# Design review of a nanobody against HypA

The target was the hydrogenase maturation factor HypA from Campylobacterales.

Target sequence, possibly a single domain: MHELAIVQDLFKLCETNAMKNNATNITRVEIQVGRLSGVEPHYLESAFDAFKQGTICNDAKLIINTQDIVVKCDECGFEGVLMENNFLCPTCGSNNLQVTAGEDLFLMRLEME

Starting nanobody, numbered sequentially along the chain: DVQLVESGGGLVQAGGSLRLSCAASGFTFSDYYMYWGRQAPGKGREWVSFINRSGTSAAYASSVKGRFTISRDNAKNTLYLQMNNLKPEDTALYYCAKMTRYGGIEEPDSWGQGTQVTVSS

Structure prediction before any mutation:
Amino acid sequence: MHELAIVQDLFKLCETNAMKNNATNITRVEIQVGRLSGVEPHYLESAFDAFKQGTICNDAKLIINTQDIVVKCDECGFEGVLMENNFLCPTCGSNNLQVTAGEDLFLMRLEME
Amino acid sequence: DVQLVESGGGLVQAGGSLRLSCAASGFTFSDYYMYWGRQAPGKGREWVSFINRSGTSAAYASSVKGRFTISRDNAKNTLYLQMNNLKPEDTALYYCAKMTRYGGIEEPDSWGQGTQVTVSS
């Protein structure tokens, strides 16, 4: 499961960051998830909550924010948020788009004690 | 060796503006997402903004959206943060970071020493 692999990576990052800061507990994990990342926020949250027990994140709250798809149109020069998932330029209708944001997942902030 | 050196901090009155710079060396700057964070005294680190590799797309924490603008100049290996309408709550040590992929996750992993911003009321 893609979300399970991501959660396992997230726990490892949390452990590494806690060790660097001499922390014993992670209390909050804030991430951004791109709409084109292939990660479903609901499934990610469920996997996090199911597997956090016994980890540095045992009592942590996961905060998920989404990042919009941003494209640049190679035909007309439109650059902006793609509101519809049809992958067509909203200005000229071209399918010749370059994705410039929305493909990645980011660990933005950890709170720890 | 990755080096990130912040500058442009200082003391400013509320409502004022500052422009921070982060000079990068020791890596191919244009290959990486870049990140601004801050840490107020007695508080945890918080993210402020990050920007994609080409500088065409950025995201902002809700507390700074509309007031701060991140940008980059890949020819000069420099990251910027324009801070407008500064508030006392913006008082913090501001630092830049290179983001690096760990598995399926981008995370800040190489940090500058920071530049102090102090906003007086």

All structures and effects described here were computed, and none was measured by experiment.

## 1. E106L

E106L, in CDR3, gave a large predicted gain and became the reference. The binder's Glu106 had held a negative charge close to target Asp104. Leucine lay against that aspartate and target Phe106, keeping the backbone hydrogen bonds to target Leu105 and Leu107. Relief of charge repulsion probably outweighed the loss of a hydrogen bond from binder Tyr33 to target Asp104.

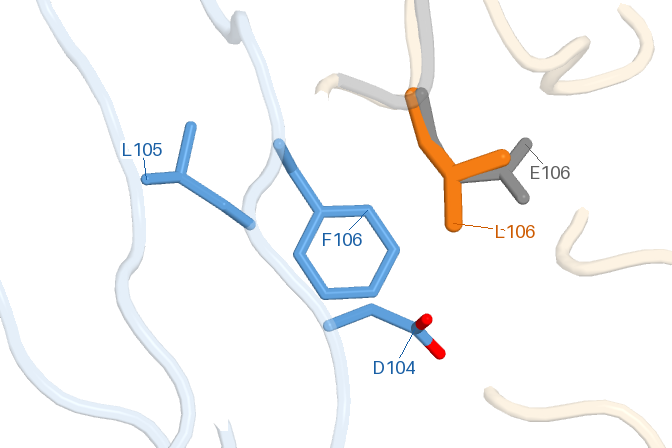
E106L beside target Asp104, Leu105 and Phe106, with the old side chain gray, the new one orange and target residues blue. Here and below, any dashes link polar atoms that lie close in one sampled model; the text counts only contacts that most of the models share.

## 2. R53N and Y102E

Combining R53N in CDR2 with Y102E in CDR3 made a much poorer predicted binder. Binder Tyr102 had covered Asp9, Lys12 and Leu13 on the target helix, whereas glutamate reached only Leu13. Binder Asn53 lost arginine's marginal contact with target Asp104. Reduced helix coverage and an acid near target Asp9 were plausible causes, but neither change was tested alone.

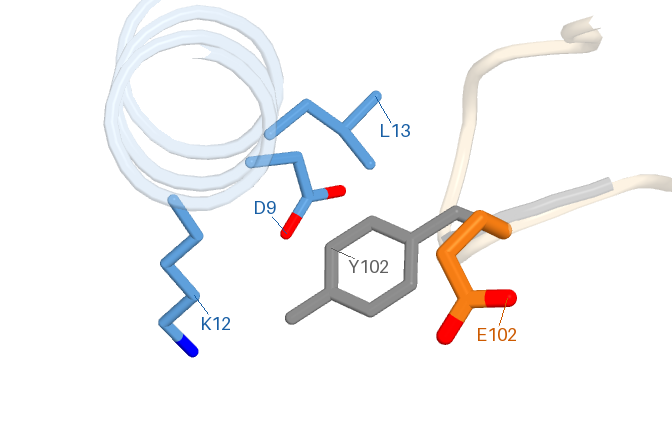
Y102E with target Asp9, Lys12 and Leu13.

## 3. Y33V and S54L

With Y33V in CDR1 and S54L in CDR2, the predicted effect was strongly negative. Binder Tyr33 had hydrogen-bonded to target Gln67 and rested on target Phe106, which the shorter valine hardly reached. Binder Ser54 had hydrogen-bonded to target Glu79, while leucine found no lasting partner. Both changes removed a bonding hydroxyl, so either could have been responsible.

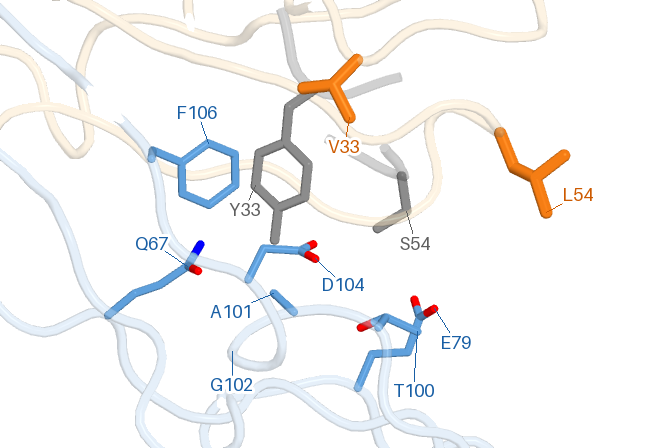
Y33V and S54L among target residues including Gln67, Glu79 and Phe106.

## 4. G103P

The CDR3 mutant G103P was far less likely to bind, by the model. Binder Gly103 had only grazed target Asp9, and the mutant could not be placed reliably, leaving its contacts unknown. Proline restricts the backbone and may have distorted the loop facing the target helix.

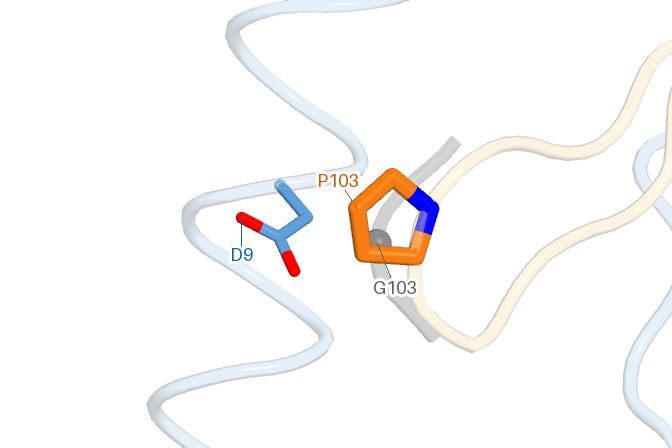
G103P near target Asp9.

## 5. F50V and T56A

F50V and T56A, both in CDR2, left predicted binding about the same and were not kept. Binder Phe50 had touched target Gln32, Phe106 and Met108, and valine retained only Met108. Binder Ala56 stayed against target Glu79, as threonine had. The ring at position 50 thus seemed dispensable, unless the two changes offset each other.

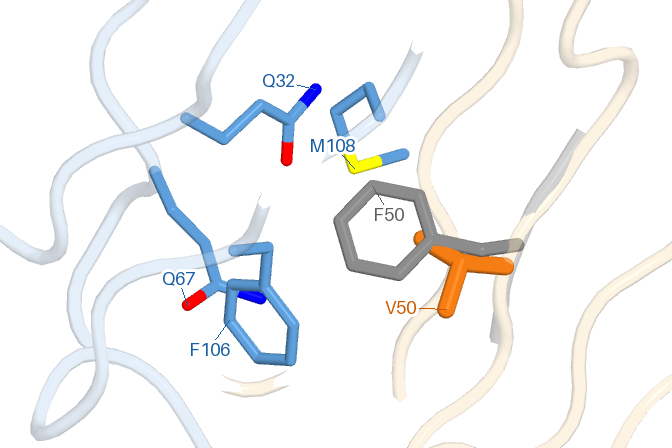
F50V with target Gln32, Gln67, Phe106 and Met108.

## 6. L106Y

The predicted effect of L106Y in CDR3 was neutral, and the reference kept leucine. Tyrosine made the same contacts with target Asp104 and Phe106 and the same backbone bonds, while binder Glu107 gained a hydrogen bond to target Asn17. The site apparently had room for uncharged side chains of quite different shapes.

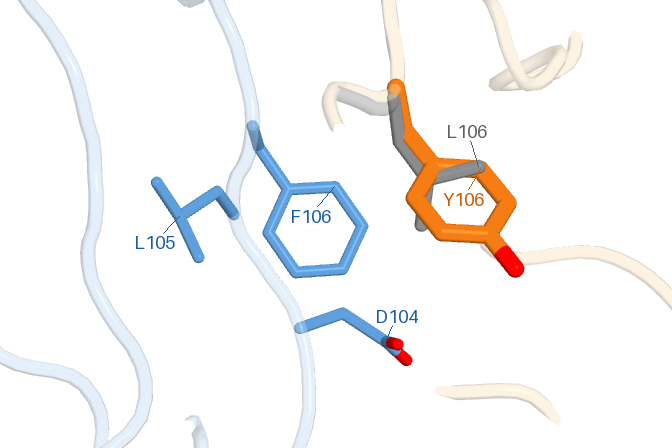
L106Y beside target Asp104, Leu105 and Phe106.

## 7. P108E

P108E, in CDR3, brought a large predicted loss. Binder Pro108 had made only slight contact with target Leu107, and no trustworthy arrangement of the mutant complex emerged. The contacts therefore did not explain the result, although proline's rigidity may have supported the loop.

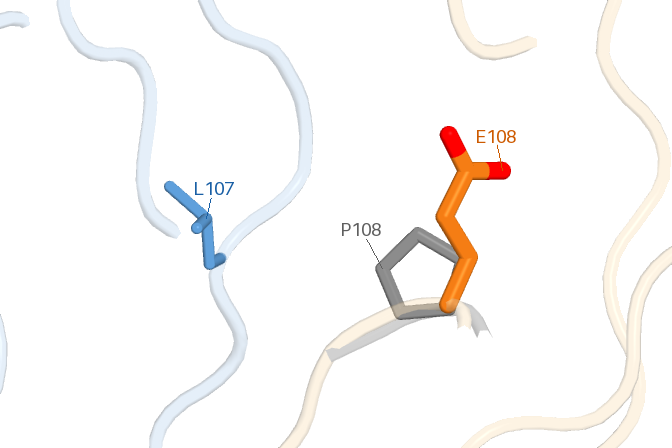
P108E near target Leu107.

## 8. T56D and P108I

T56D in CDR2 and P108I in CDR3 together produced a much poorer predicted binder. Binder Thr56 had rested against target Glu79, but aspartate only skimmed that residue and target Thr100. Binder Ile108 traded a faint contact with target Leu107 for one with Met108, and framework Glu46 lost touch with target Arg109. An acid facing an acid, the missing proline, or both may have been at fault.

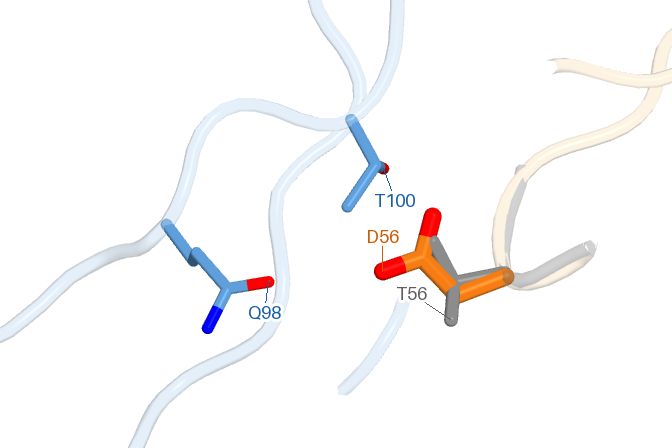
T56D near target Gln98 and Thr100, with the old binder superposed on the new pose.

## 9. Y35F and I105L

For Y35F in CDR1 with I105L in CDR3, the predicted effect was strongly negative. Binder Phe35 still touched target Met108 but lacked the hydroxyl that had bonded to its backbone. Binder Ile105 had nestled among target Ile6, Asp9, Leu10, Leu13, Leu105 and Leu107, and leucine lost Ile6 and Leu107. Even these conservative changes each removed specific interactions, though their costs could not be separated.

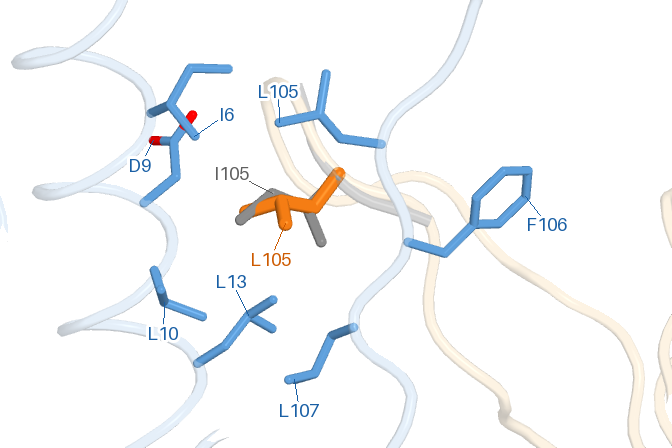
I105L among target residues including Ile6, Leu10, Leu13, Leu105 and Leu107.

## 10. T56S and E107I

T56S in CDR2 with E107I in CDR3 made a better predicted binder, which became the reference. Binder Ser56 stayed against target Glu79 and added a hydrogen bond to it. Binder Ile107 met target Leu13 and Leu107, as glutamate had, but offered them a nonpolar surface. The new bond, the closer chemical match, or both could have helped.

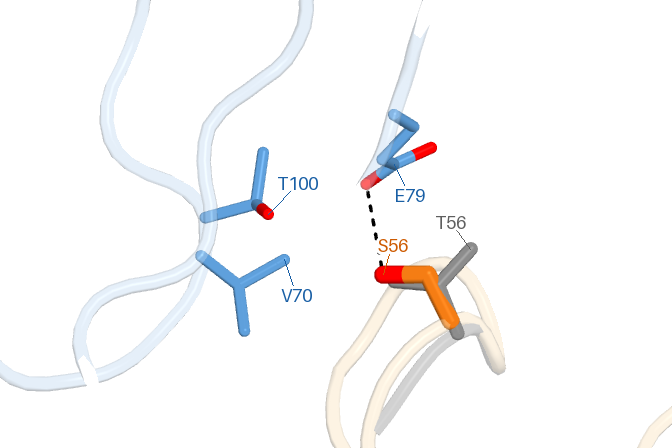
T56S with target Val70, Glu79 and Thr100.

## 11. Y33N

Y33N, in CDR1, left the nanobody far less likely to bind, by the model. Both tyrosine and asparagine touched target Phe106, so the contact partners alone gave no explanation. A small polar amide was presumably a poor substitute for a broad ring against that aromatic side chain.

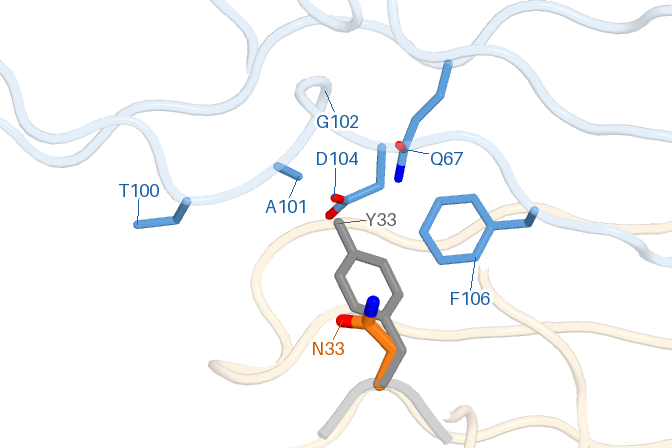
Y33N among target residues including Gln67, Asp104 and Phe106.

## 12. N52T

The CDR2 change N52T caused a large predicted loss. Binder Asn52 had hydrogen-bonded to the backbone of target Thr100, whereas threonine merely brushed target Ala101. Threonine can also form hydrogen bonds, but its shorter, branched side chain probably could not reach the same partner.

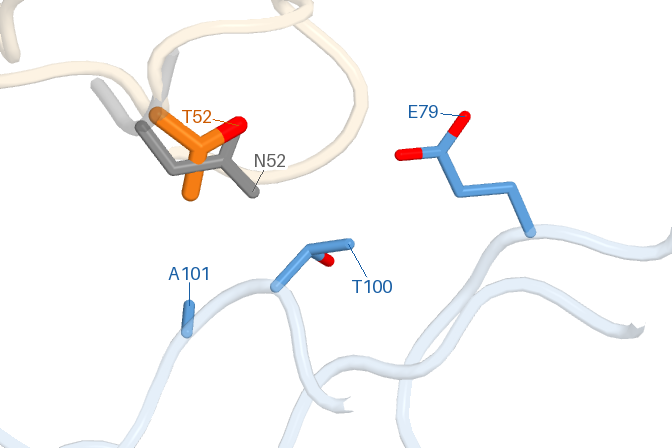
N52T with target Glu79, Thr100 and Ala101.

## 13. S56E and S57D

S56E and S57D, neighbours in CDR2, gave a much poorer predicted binder. Binder Glu56 replaced serine's hydrogen bond to target Glu79 with a close approach of like charges. Binder Asp57 kept serine's contact with target Val70. Repulsion from Glu79 was the likeliest explanation, possibly compounded by the second acid.

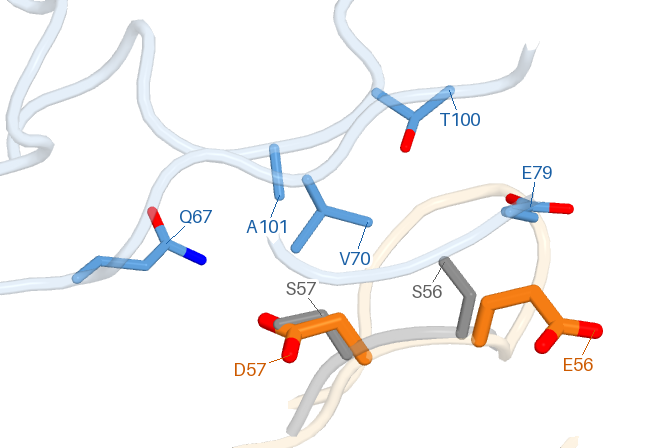
S56E and S57D among target residues including Val70 and Glu79.

## 14. L106E

L106E, which restored the starting CDR3 residue, had a strongly negative predicted effect. The backbone bonds and the contact with target Phe106 survived, but a carboxylate again sat next to target Asp104. This single change mirrored the first mutant and supported charge repulsion as the cause.

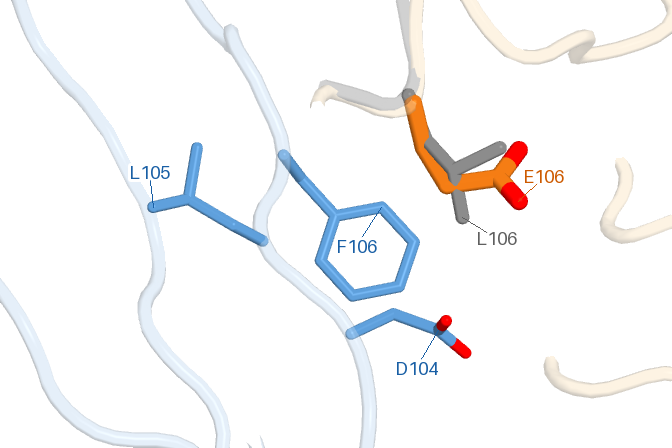
L106E beside target Asp104, Leu105 and Phe106.

## 15. S56K and L106M

The mutant carrying S56K in CDR2 and L106M in CDR3 was less likely to bind, by the model. Binder Lys56 touched target Glu79 but lost the hydrogen bond and formed no salt bridge, despite its opposite charge. Binder Met106 reproduced leucine's contacts, although neighbouring Ile105 parted from target Phe106. Either loss might have mattered.

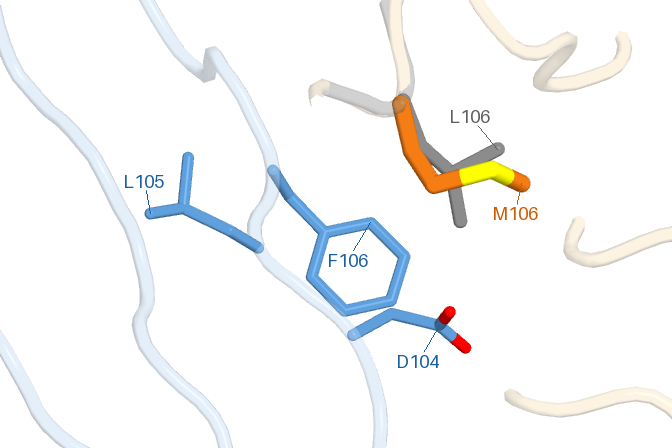
L106M beside target Asp104, Leu105 and Phe106.

## 16. R53Y and Y102F

R53Y in CDR2 with Y102F in CDR3 led to a large predicted loss. Binder Phe102 kept tyrosine's contacts with target Asp9, Lys12 and Leu13, and binder Tyr53 lost only a glancing contact with target Asp104, so the contacts explained little. As in mutant 2, removing Arg53 may have cost longer-range attraction to that acid, but the Tyr102 hydroxyl was also missing both times.

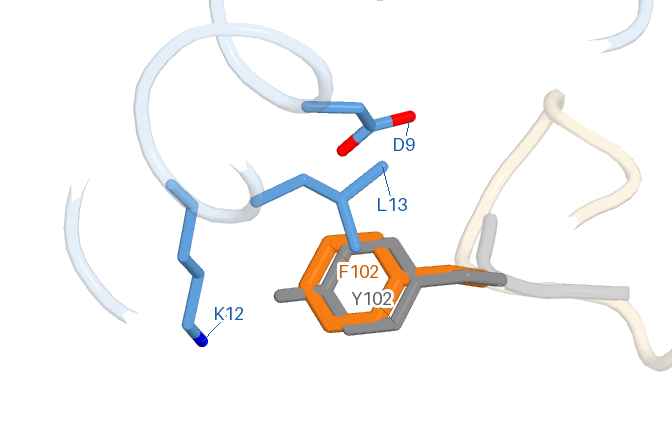
Y102F with target Asp9, Lys12 and Leu13.

## 17. R101H and I107V

R101H and I107V, both in CDR3, made binding far less likely, by the model. Binder Arg101 had formed a salt bridge with target Asp104, which the shorter, mostly neutral histidine scarcely reached. Binder Val107 still met target Leu13 and Leu107. Elsewhere, binder Tyr35 and Glu46 lost target Met108 and Arg109, respectively. The broken salt bridge was the leading suspect, though it was not isolated.

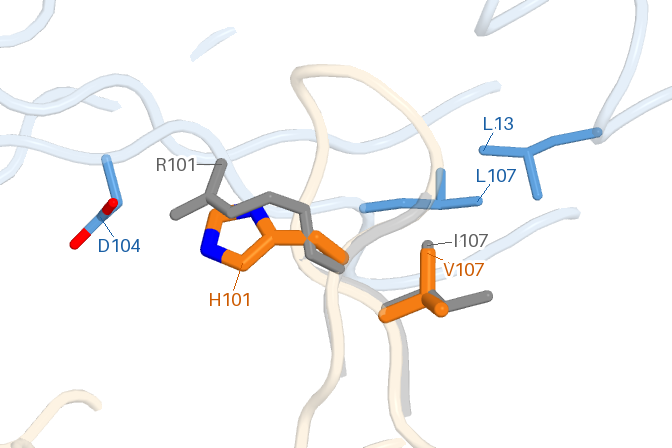
R101H and I107V with target Leu13, Asp104 and Leu107.

## 18. F50H and M99Y

F50H in CDR2 with M99Y in CDR3 had a positive predicted effect, and both entered the reference. Binder His50 kept the ring contacts with target Gln32, Phe106 and Met108 and added a hydrogen bond to Gln32. Binder Tyr99 lay against target Phe106, as methionine had. The new bond or the aromatic pairing apparently outweighed the loss of binder Trp47's hydrogen bond to target Glu30 and of contacts from binder Ser57 and Ile105 to target Val70 and Phe106, respectively.

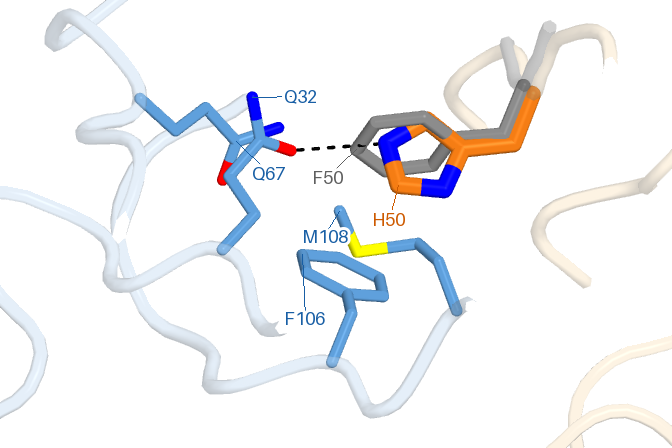
F50H with target Gln32, Gln67, Phe106 and Met108.

## 19. S57K and Y99R

S57K in CDR2 with Y99R in CDR3 yielded a much poorer predicted binder. Binder Lys57 formed a salt bridge with target Asp68, where serine had made only faint contacts nearby. Binder Arg99 stayed on target Phe106 and bonded to the backbone of target Leu107. However, binder Tyr35 lost its hold on target Met108, and binder Glu46 left target Arg109. The new polar bonds may have come at the expense of more valuable interactions.

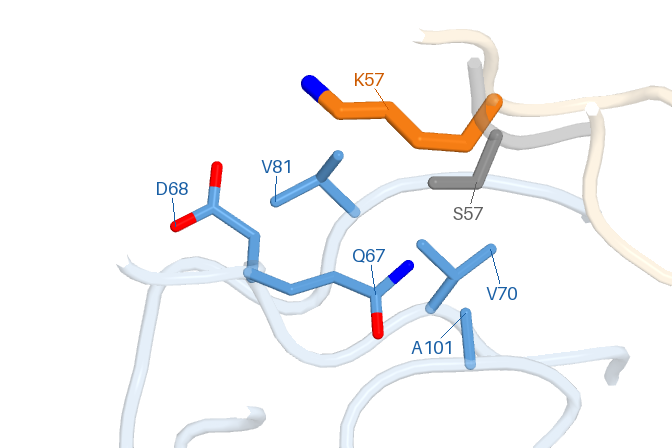
S57K among target residues including Asp68 and Val70.

## The resulting design

Mutant 18 was the best overall and a far better predicted binder than the start, with a confidently modelled interface. It carried F50H, T56S, M99Y, E106L and E107I.

Final sequence: DVQLVESGGGLVQAGGSLRLSCAASGFTFSDYYMYWGRQAPGKGREWVSHINRSGSSAAYASSVKGRFTISRDNAKNTLYLQMNNLKPEDTALYYCAKYTRYGGILIPDSWGQGTQVTVSS

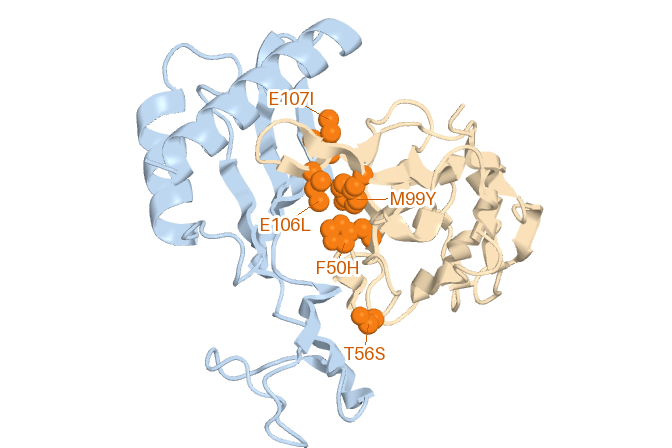
The final complex, with the target pale blue, the binder pale orange and side chains that differ from the start as orange spheres.

## What HypA wants from a binder

The predictions most clearly favored an uncharged residue, leucine or tyrosine, at binder position 106, where CDR3 paired with the target strand beside Asp104. Single changes also supported keeping binder Tyr33 against target Phe106, binder Asn52 for its bond to the target backbone, and binder Gly103 and Pro108, perhaps for loop shape.

Evidence from paired changes was less specific. On the binder, it favored Tyr102, Ile105 and a nonpolar Ile107 along the target helix, Arg101 opposite target Asp104, and Tyr35 bonded to target Met108. It also favored small hydroxyl residues at binder positions 54 and 56 facing target Glu79, and binder His50 with Tyr99 around target Gln32 and Phe106.

The predictions disfavored acids near target Asp104 and probably near Glu79 and Asp9, along with swaps that removed hydrogen bonds to the target backbone, even when new polar bonds formed elsewhere.